Biochemist: The target is a winged helix-turn-helix domain-containing protein from Micrococcales.

Target sequence: MPEDTTLHVGRCVLDPVARELTCDGEPVQLSPRELQLAHLLMSHADRVVTRREALEAVWGSAARENVLDVYIRYLRARLGADAIATARGIGYRFLG

Starting antibody Fv, with each chain numbered sequentially: VH: QVQLQESGPGLVAPSQSLSITCTVSGFSLSKNEMNWVRQPPGKGLEWLGMIDAYEFTFYNSALKSRLSISKDNSKSQVFLKMNSLHTDDTARYYCAREEGSEFYYWGQGTTLTVSS VL: DIVLTQSPASLSASVGETVTITCRASGNILDLLAWYQQKQGKSPQLLVYSSDNLADGVPSRFSGSGSGTQYSLKINSLQPEDFGSYYCQHSLDLPPTFGGGTKLEIK

Structure prediction before any mutation:
């Protein structure tokens, strides 16, 4: 089947097979876990991904929630402050 | 019911290539990350690399130029290839499956001896 | 890459004693530290994950602790079956590096 796993959200395009993210046509270098988190959020860009849901998908059920918050800060530093919205008390939504 | 078993050549001469197979059961390789770890005799554990569900690979940087990991989802097999073997590559080689972020499931390992 | 430094490299202790093994990370690993036990001739077995959670079936005499860059594994009331080697490993990001190991010999 075709490689239609590519995700397009706002300014950002992610090819999960090639492990390549571009935003506004510019490559963005992410660590493996940053990319995994971005992939998860972009896959569900139509809704808020809960903090627990994101944490469990990337680091597992026993990891502390501050791990997620640190990696969201890393993503915002690379993508722009408005690339990811916080839903207070709930989680995060990728805007691109 | 999760099981992993490594099989390999046992003894190989220097400068030749290694190919080790990890055969798995009880889970799908298409949805799981697989890792390779080795342990020289009397020494510690050294992570070698991984392959994810999308067949992306990431390798130990010191060994990257000599390593290749691939898999065949339909045969439930993961493959480790290492070129240009040295006697220092003598070790027990393990495959392991992540559970969450930890290596919960390990094979029994297979010993490789590199000797002339 | 995050480097994990384990100490001591080897340790001898008597049955019934309490021992502590330490693991220092070269950067903050946000409590994503696991401990493995490896008995002679066997595969490693997960003991502790996320700094202080015991894996299923691990006796309560084992405990993990620590945060940031400093972590410890404590074994209370050593038993003869605790003989072997112990390794820490981080799982924050790739590569998931191991500590150098601690060999525990019981007299």
């Amino acid at each position: 089947m075709p490689e239609d796993t590519t995700l397009h959200v706002g300014r950002c395009v992610l090819d999960p097979v090639a492990r390549e993210l571009t935003c506004d046509g510019e490559p963005v270098q992410l660590s493996p876990r940053e990319l995994q988190l971005a992939h998860l959020l972009m896959s569900h860009a139509d809704r808020v991904v809960t903090r627990r849901e994101a944490l469990e998908a990337v680091w597992g059920s026993a990891a502390r929630e501050n791990v997620l918050d640190v990696y969201i800060r890393y993503l915002r530093a690379r993508l722009g402050a408005d690339a990811i919205a916080t839903a207070r008390g709930i989680g995060y939504r990728f805007l691109g | 019911q999760v099981q992993l078993q490594e099989s390999g050549p046992g003894l190989v001469a220097p400068s030749q290539s290694l190919s080790i197979t990890c055969t798995v059961s009880g889970f799908s390789l298409s949805k799981n990350e697989m890792n390779w770890v080795r342990q020289p005799p009397g020494k510690g554990l050294e992570w070698l690399g991984m392959i994810d569900a999308y067949e992306f690979t990431f390798y130990n940087s010191a060994l990257k130029s000599r390593l290749s990991i691939s898999k065949d989802n339909s045969k439930s097999q993961v493959f480790l290839k290492m070129n240009s073997l040295h006697t220092d590559d003598t070790a027990r080689y393990y495959c392991a499956r992540e559970e969450g972020s930890e290596f919960y499931y390990w094979g029994q390992g297979t010993t490789l001896t590199v000797s002339s | 890459d995050i480097v994990l430094t384990q100490s001591p490299a080897s340790l001898s202790a008597s049955v019934g004693e309490t021992v502590t093994i330490t693991c220092r990370a070269s950067g903050n690993i946000l409590d994503l530290l696991a401990w493995y036990q490896q008995k002679q001739g066997k595969s490693p077995q997960l003991l502790v994950y996320s700094s202080d959670n015991l894996a299923d079936g691990v006796p309560s005499r084992f405990s993990g602790s620590g945060s940031g860059t400093q972590y410890s594994l404590k074994i209370n009331s050593l038993q003869p079956e605790d003989f072997g080697s112990y390794y820490c490993q981080h799982s924050l990001d790739l590569p998931p590096t191991f500590g150098g190991g601690t060999k525990l010999e019981i007299k």

Structural biologist: All structures and binding effects here are computed, and would need confirming by experiment.

Biochemist: Is heavy D52Q/light L92F predicted to improve on the starting design?

Structural biologist: No, it's a large step backward, so the start remains the incumbent. Heavy D52 forms a salt bridge with target R19, which neutral glutamine cannot do. Light L92 rests against target Y71, where phenylalanine may be too bulky. The variant has no reliable pose, and either swap could be responsible.

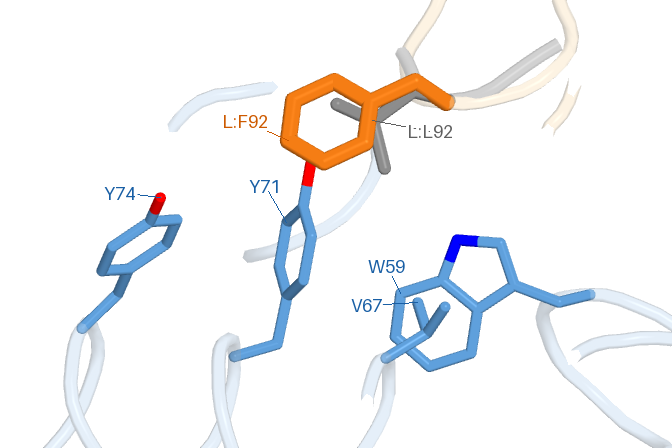
Light L92F near target W59, V67 and Y71, with the old side chain gray, the new one orange and target residues blue. The close-ups each come from a single predicted structure, whose polar contacts are dashed; a bond that most other predictions lack is treated as absent in the text.

Biochemist: Does heavy F56L/F58W improve the modelled fit?

Structural biologist: Yes, predicted binding improves, and this becomes the incumbent. In CDR-H2, position 56 moves from target R19 to P16 and V17. The larger ring at 58 keeps target P32 and adds R19 and L35. Heavy T57 and light S91 gain backbone hydrogen bonds to target R19 and R33, respectively. Together these apparently outweigh losing heavy D52's salt bridge and heavy Y54's contact with target H39.

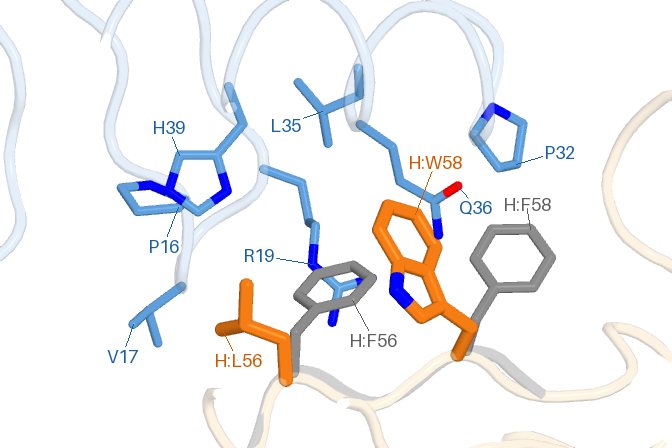
Heavy F56L/F58W near target P16, R19, P32 and L35, with the old binder laid onto the new pose.

Biochemist: Tell me whether heavy W58E/light L30F raises predicted binding.

Structural biologist: It doesn't; it lowers it, and the incumbent stays. Glutamate at heavy 58 keeps only target P32, and heavy T57 loses its bond to target R19. Light F30 adds target N66 to the V67 and V70 that leucine already covers. Losing the broad aromatic face is a plausible cause, though the swaps aren't separated.

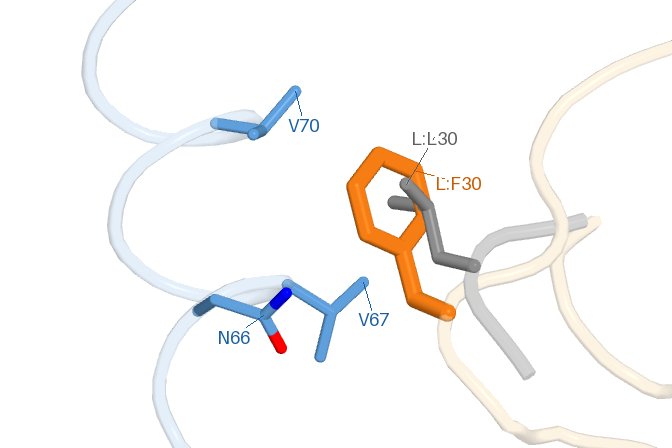
Light L30F beside target N66, V67 and V70.

Biochemist: Is heavy L56W/light L94Y predicted to strengthen or weaken binding?

Structural biologist: To strengthen it greatly, making this the incumbent. Where leucine touches target P16 and V17, heavy W56 spreads across P16, R19, L35, Q36 and H39 and hydrogen-bonds to the P16 backbone. Tryptophan suits that mixed surface, offering both a wide ring and a donor. Light Y94 keeps target P32 and adds R33, while heavy Y54 regains target H39. Both swaps may contribute.

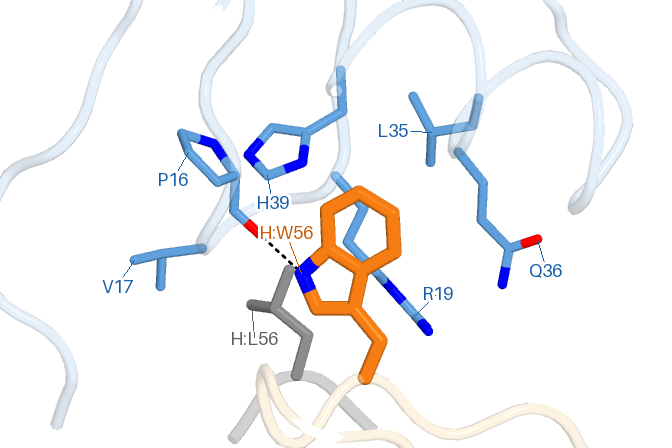
Heavy L56W among target P16, R19, L35, Q36 and H39.

Biochemist: Is light Y49F a predicted improvement over the incumbent?

Structural biologist: No, it's on par, and we keep tyrosine. Either ring at this framework position lies against target A62, so the hydroxyl seems dispensable.

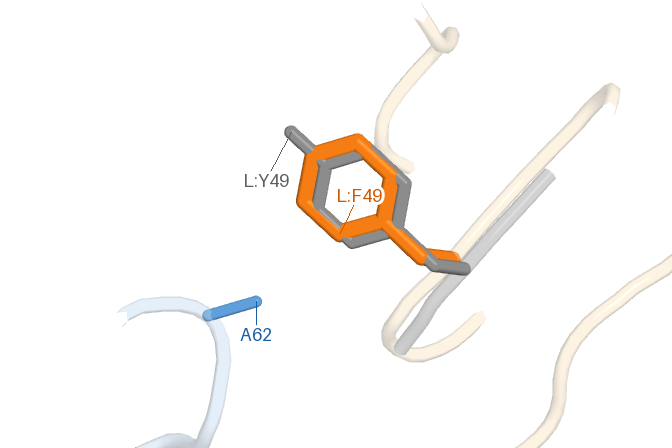
Light Y49F next to target A62.

Biochemist: Does light L92I make the interface more complementary?

Structural biologist: No, predicted binding is unchanged, so leucine stays. Both isomers lean on target Y71 and bond through their backbone to target W59, while another backbone bond shifts from target R33 to Y71. This CDR-L3 site appears to accept either aliphatic shape.

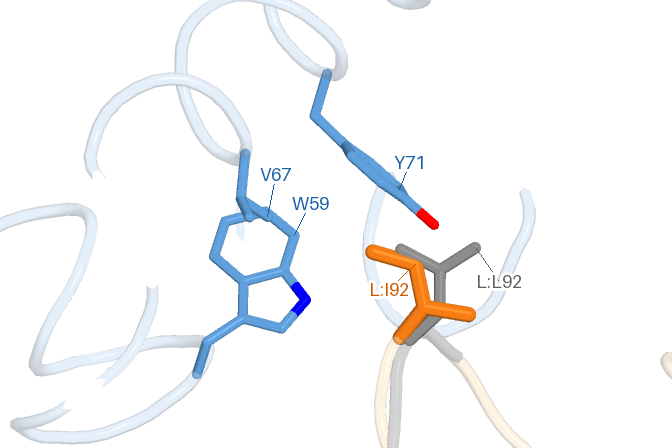
Light L92I with target W59, V67 and Y71.

Biochemist: Does light D31V/L32D raise computed binding?

Structural biologist: It doesn't; it lowers it sharply, and neither swap is kept. In CDR-L1, valine still touches target R64 but cannot form aspartate's salt bridge. Light L32 covers target A63 and V67, whereas D32 only grazes target W59. Heavy S101 also loses a hydrogen bond to target R33. Removing a charge pair and putting charge beside a nonpolar patch could both be costly.

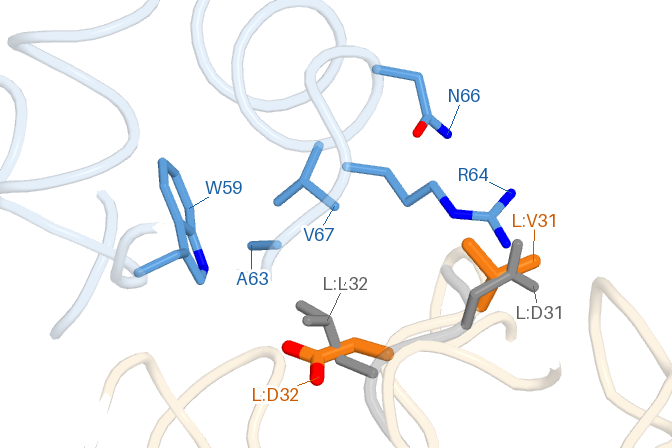
Light D31V/L32D near target W59, A63, R64 and V67.

Biochemist: Which way is light S91N predicted to move binding?

Structural biologist: Neither; it stays about the same, and the incumbent holds. Serine's backbone hydrogen-bonds to target R33, while asparagine only brushes target R33 and W59. The contacts don't explain why losing that bond costs so little.

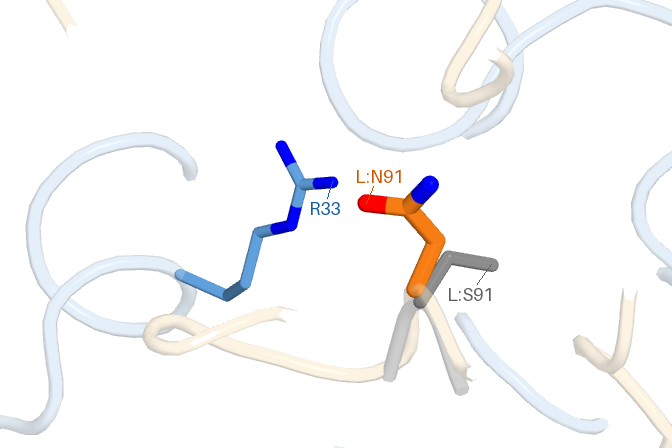
Light S91N beside target R33.

Biochemist: Is light D93I expected to beat the incumbent?

Structural biologist: No, it's a major step backward and is dropped. Light D93 hydrogen-bonds to target S31, Y71 and the backbone of R33, near the start of a helix, where a carboxylate is typically welcome. Isoleucine's side chain can make none of those bonds, and no dependable pose emerges. This single swap points to D93 as an anchor.

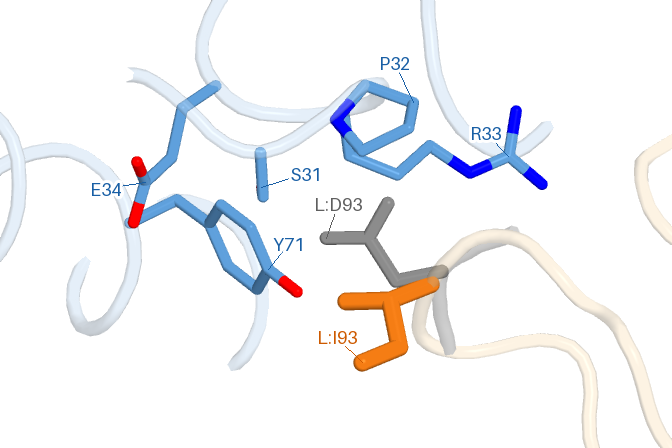
Light D93I near target S31, R33 and Y71, with the variant laid onto the earlier design's pose.

Biochemist: Does light S91G improve the modelled interface?

Structural biologist: Yes, predicted binding improves, giving a new incumbent. Glycine keeps the backbone bond to target R33. That arginine loses its hydrogen bond with heavy S101 but gains a salt bridge with heavy E98 and a bond to heavy G100's backbone. Having no side chain may let CDR-H3 and the arginine settle together in a way serine and asparagine don't.

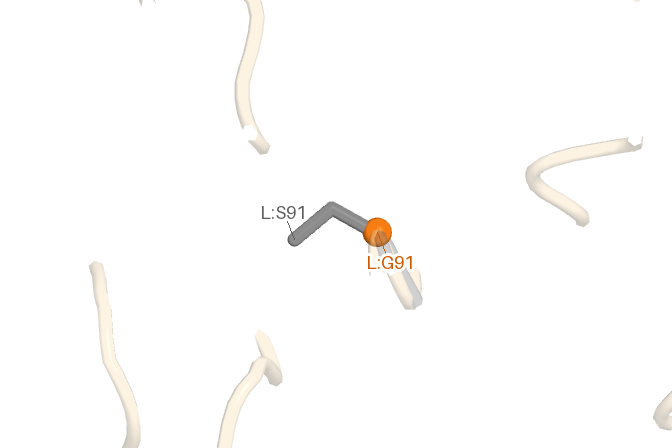
Light S91G, with no target residue close enough to be drawn.

Biochemist: Say whether heavy G100N raises predicted binding.

Structural biologist: It doesn't; binding is flat, so glycine stays. Asparagine gives up the backbone bond to target R33, instead bonding to target S61's backbone and touching A62. Heavy S101 regains target R33, so it looks like an even trade.

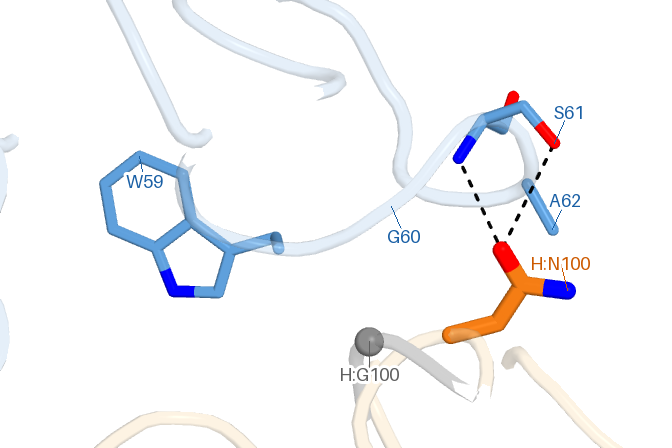
Heavy G100N beside target G60, S61 and A62.

Biochemist: Would heavy T57S/G100N strengthen or weaken binding?

Structural biologist: Neither; predicted binding is about level, and the incumbent stands. Position 57 holds target R19 through its backbone, which serine does too. Heavy N100 again leaves target R33 to heavy S101, here touching target G60 and A62 and bonding to the S61 and A62 backbones, with no net benefit.

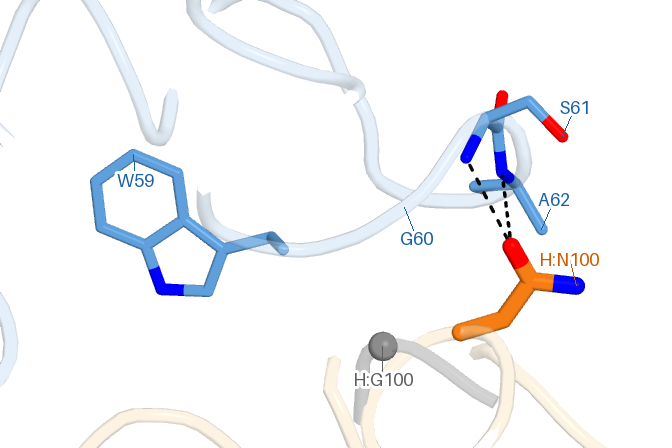
Heavy G100N near target G60, S61 and A62.

Biochemist: Is light D52S/Y94N a predicted improvement?

Structural biologist: No, it's far behind the incumbent and is set aside. Serine loses light D52's salt bridge with target R64. Light Y94 lies against target P32 and R33 and hydrogen-bonds to the arginine, but the shorter asparagine retains only P32. Heavy G100 and light L92 also lose their backbone bonds to target R33, suggesting that tyrosine helps position it. This pair alone can't apportion the loss.

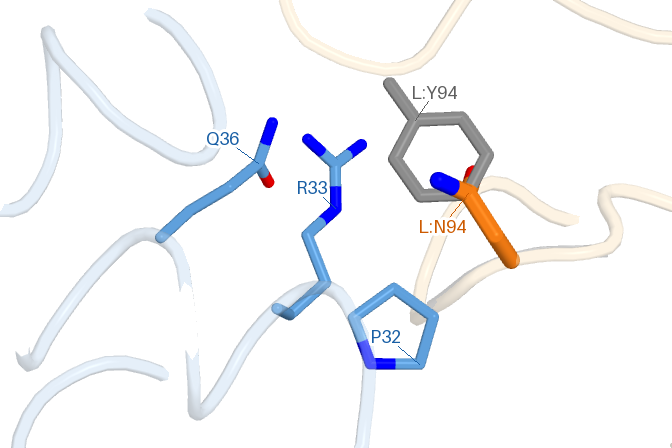
Light Y94N with target P32, R33 and Q36.

Biochemist: Does heavy E33D/W58F give a better fit?

Structural biologist: No, computed binding is unchanged, and neither is carried forward. Neither acid at heavy 33 makes a lasting contact with the target. Heavy W58 now rests only on target P32, which phenylalanine also manages, and heavy T57 gains a hydrogen bond to target R19. The smaller ring seems sufficient here.

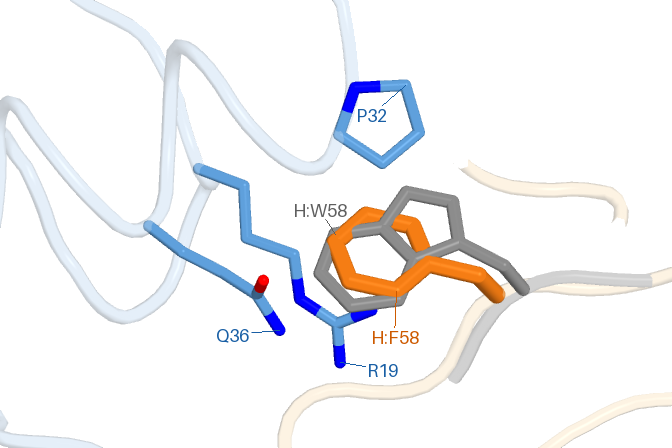
Heavy W58F near target R19, P32 and Q36.

Biochemist: Does heavy Y54M/light D52S raise predicted binding?

Structural biologist: It doesn't; binding is flat, and the incumbent remains. Methionine takes over tyrosine's contact with target H39, while light S52 again gives up the salt bridge to target R64. Unless methionine compensates, that bridge is expendable, which implicates light Y94N in the earlier drop.

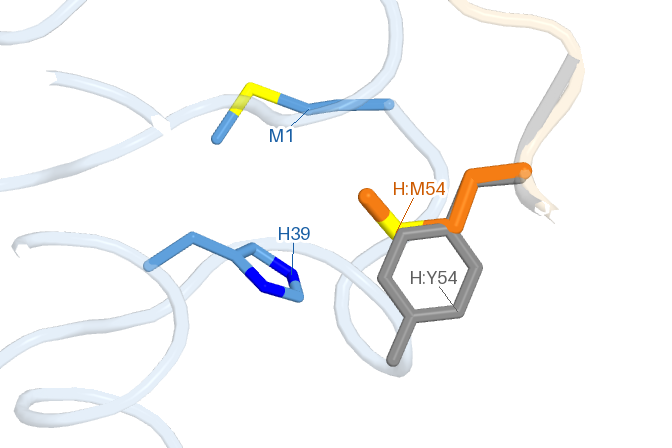
Heavy Y54M beside target M1 and H39.

Biochemist: Which design is best overall?

Structural biologist: The one carrying heavy F56W/F58W and light S91G/L94Y relative to the start. It has a confidently modelled interface and is predicted to bind far better.

Its sequence: VH: QVQLQESGPGLVAPSQSLSITCTVSGFSLSKNEMNWVRQPPGKGLEWLGMIDAYEWTWYNSALKSRLSISKDNSKSQVFLKMNSLHTDDTARYYCAREEGSEFYYWGQGTTLTVSS VL: DIVLTQSPASLSASVGETVTITCRASGNILDLLAWYQQKQGKSPQLLVYSSDNLADGVPSRFSGSGSGTQYSLKINSLQPEDFGSYYCQHGLDYPPTFGGGTKLEIK

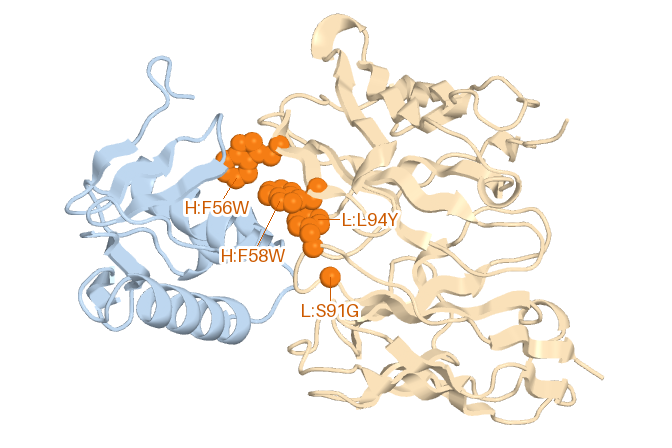
The whole final complex, with the target pale blue, the binder pale orange and side chains that differ from the start as orange spheres.

Biochemist: So what does this target want from a binder?

Structural biologist: The predictions favor surrounding target R33. That means aspartate at light 93, also bonding to target S31 and Y71, tyrosine at light 94, and glycine at light 91, with heavy E98 supplying a salt bridge. They favor tryptophan at heavy 56 for the surface spanning target P16, L35 and H39, and an aromatic ring at heavy 58 over target P32.

On the light chain, they favor leucine at 32 near target V67, an acid at 31 facing target R64, and leucine or isoleucine at 92. Light 49 and 52 and heavy 54, 57 and 100 look more forgiving. Avoid a nonpolar replacement for light D93. On the less certain evidence of paired swaps, also avoid shrinking light Y94, neutralizing light D31, or putting an acid at light 32 or heavy 58.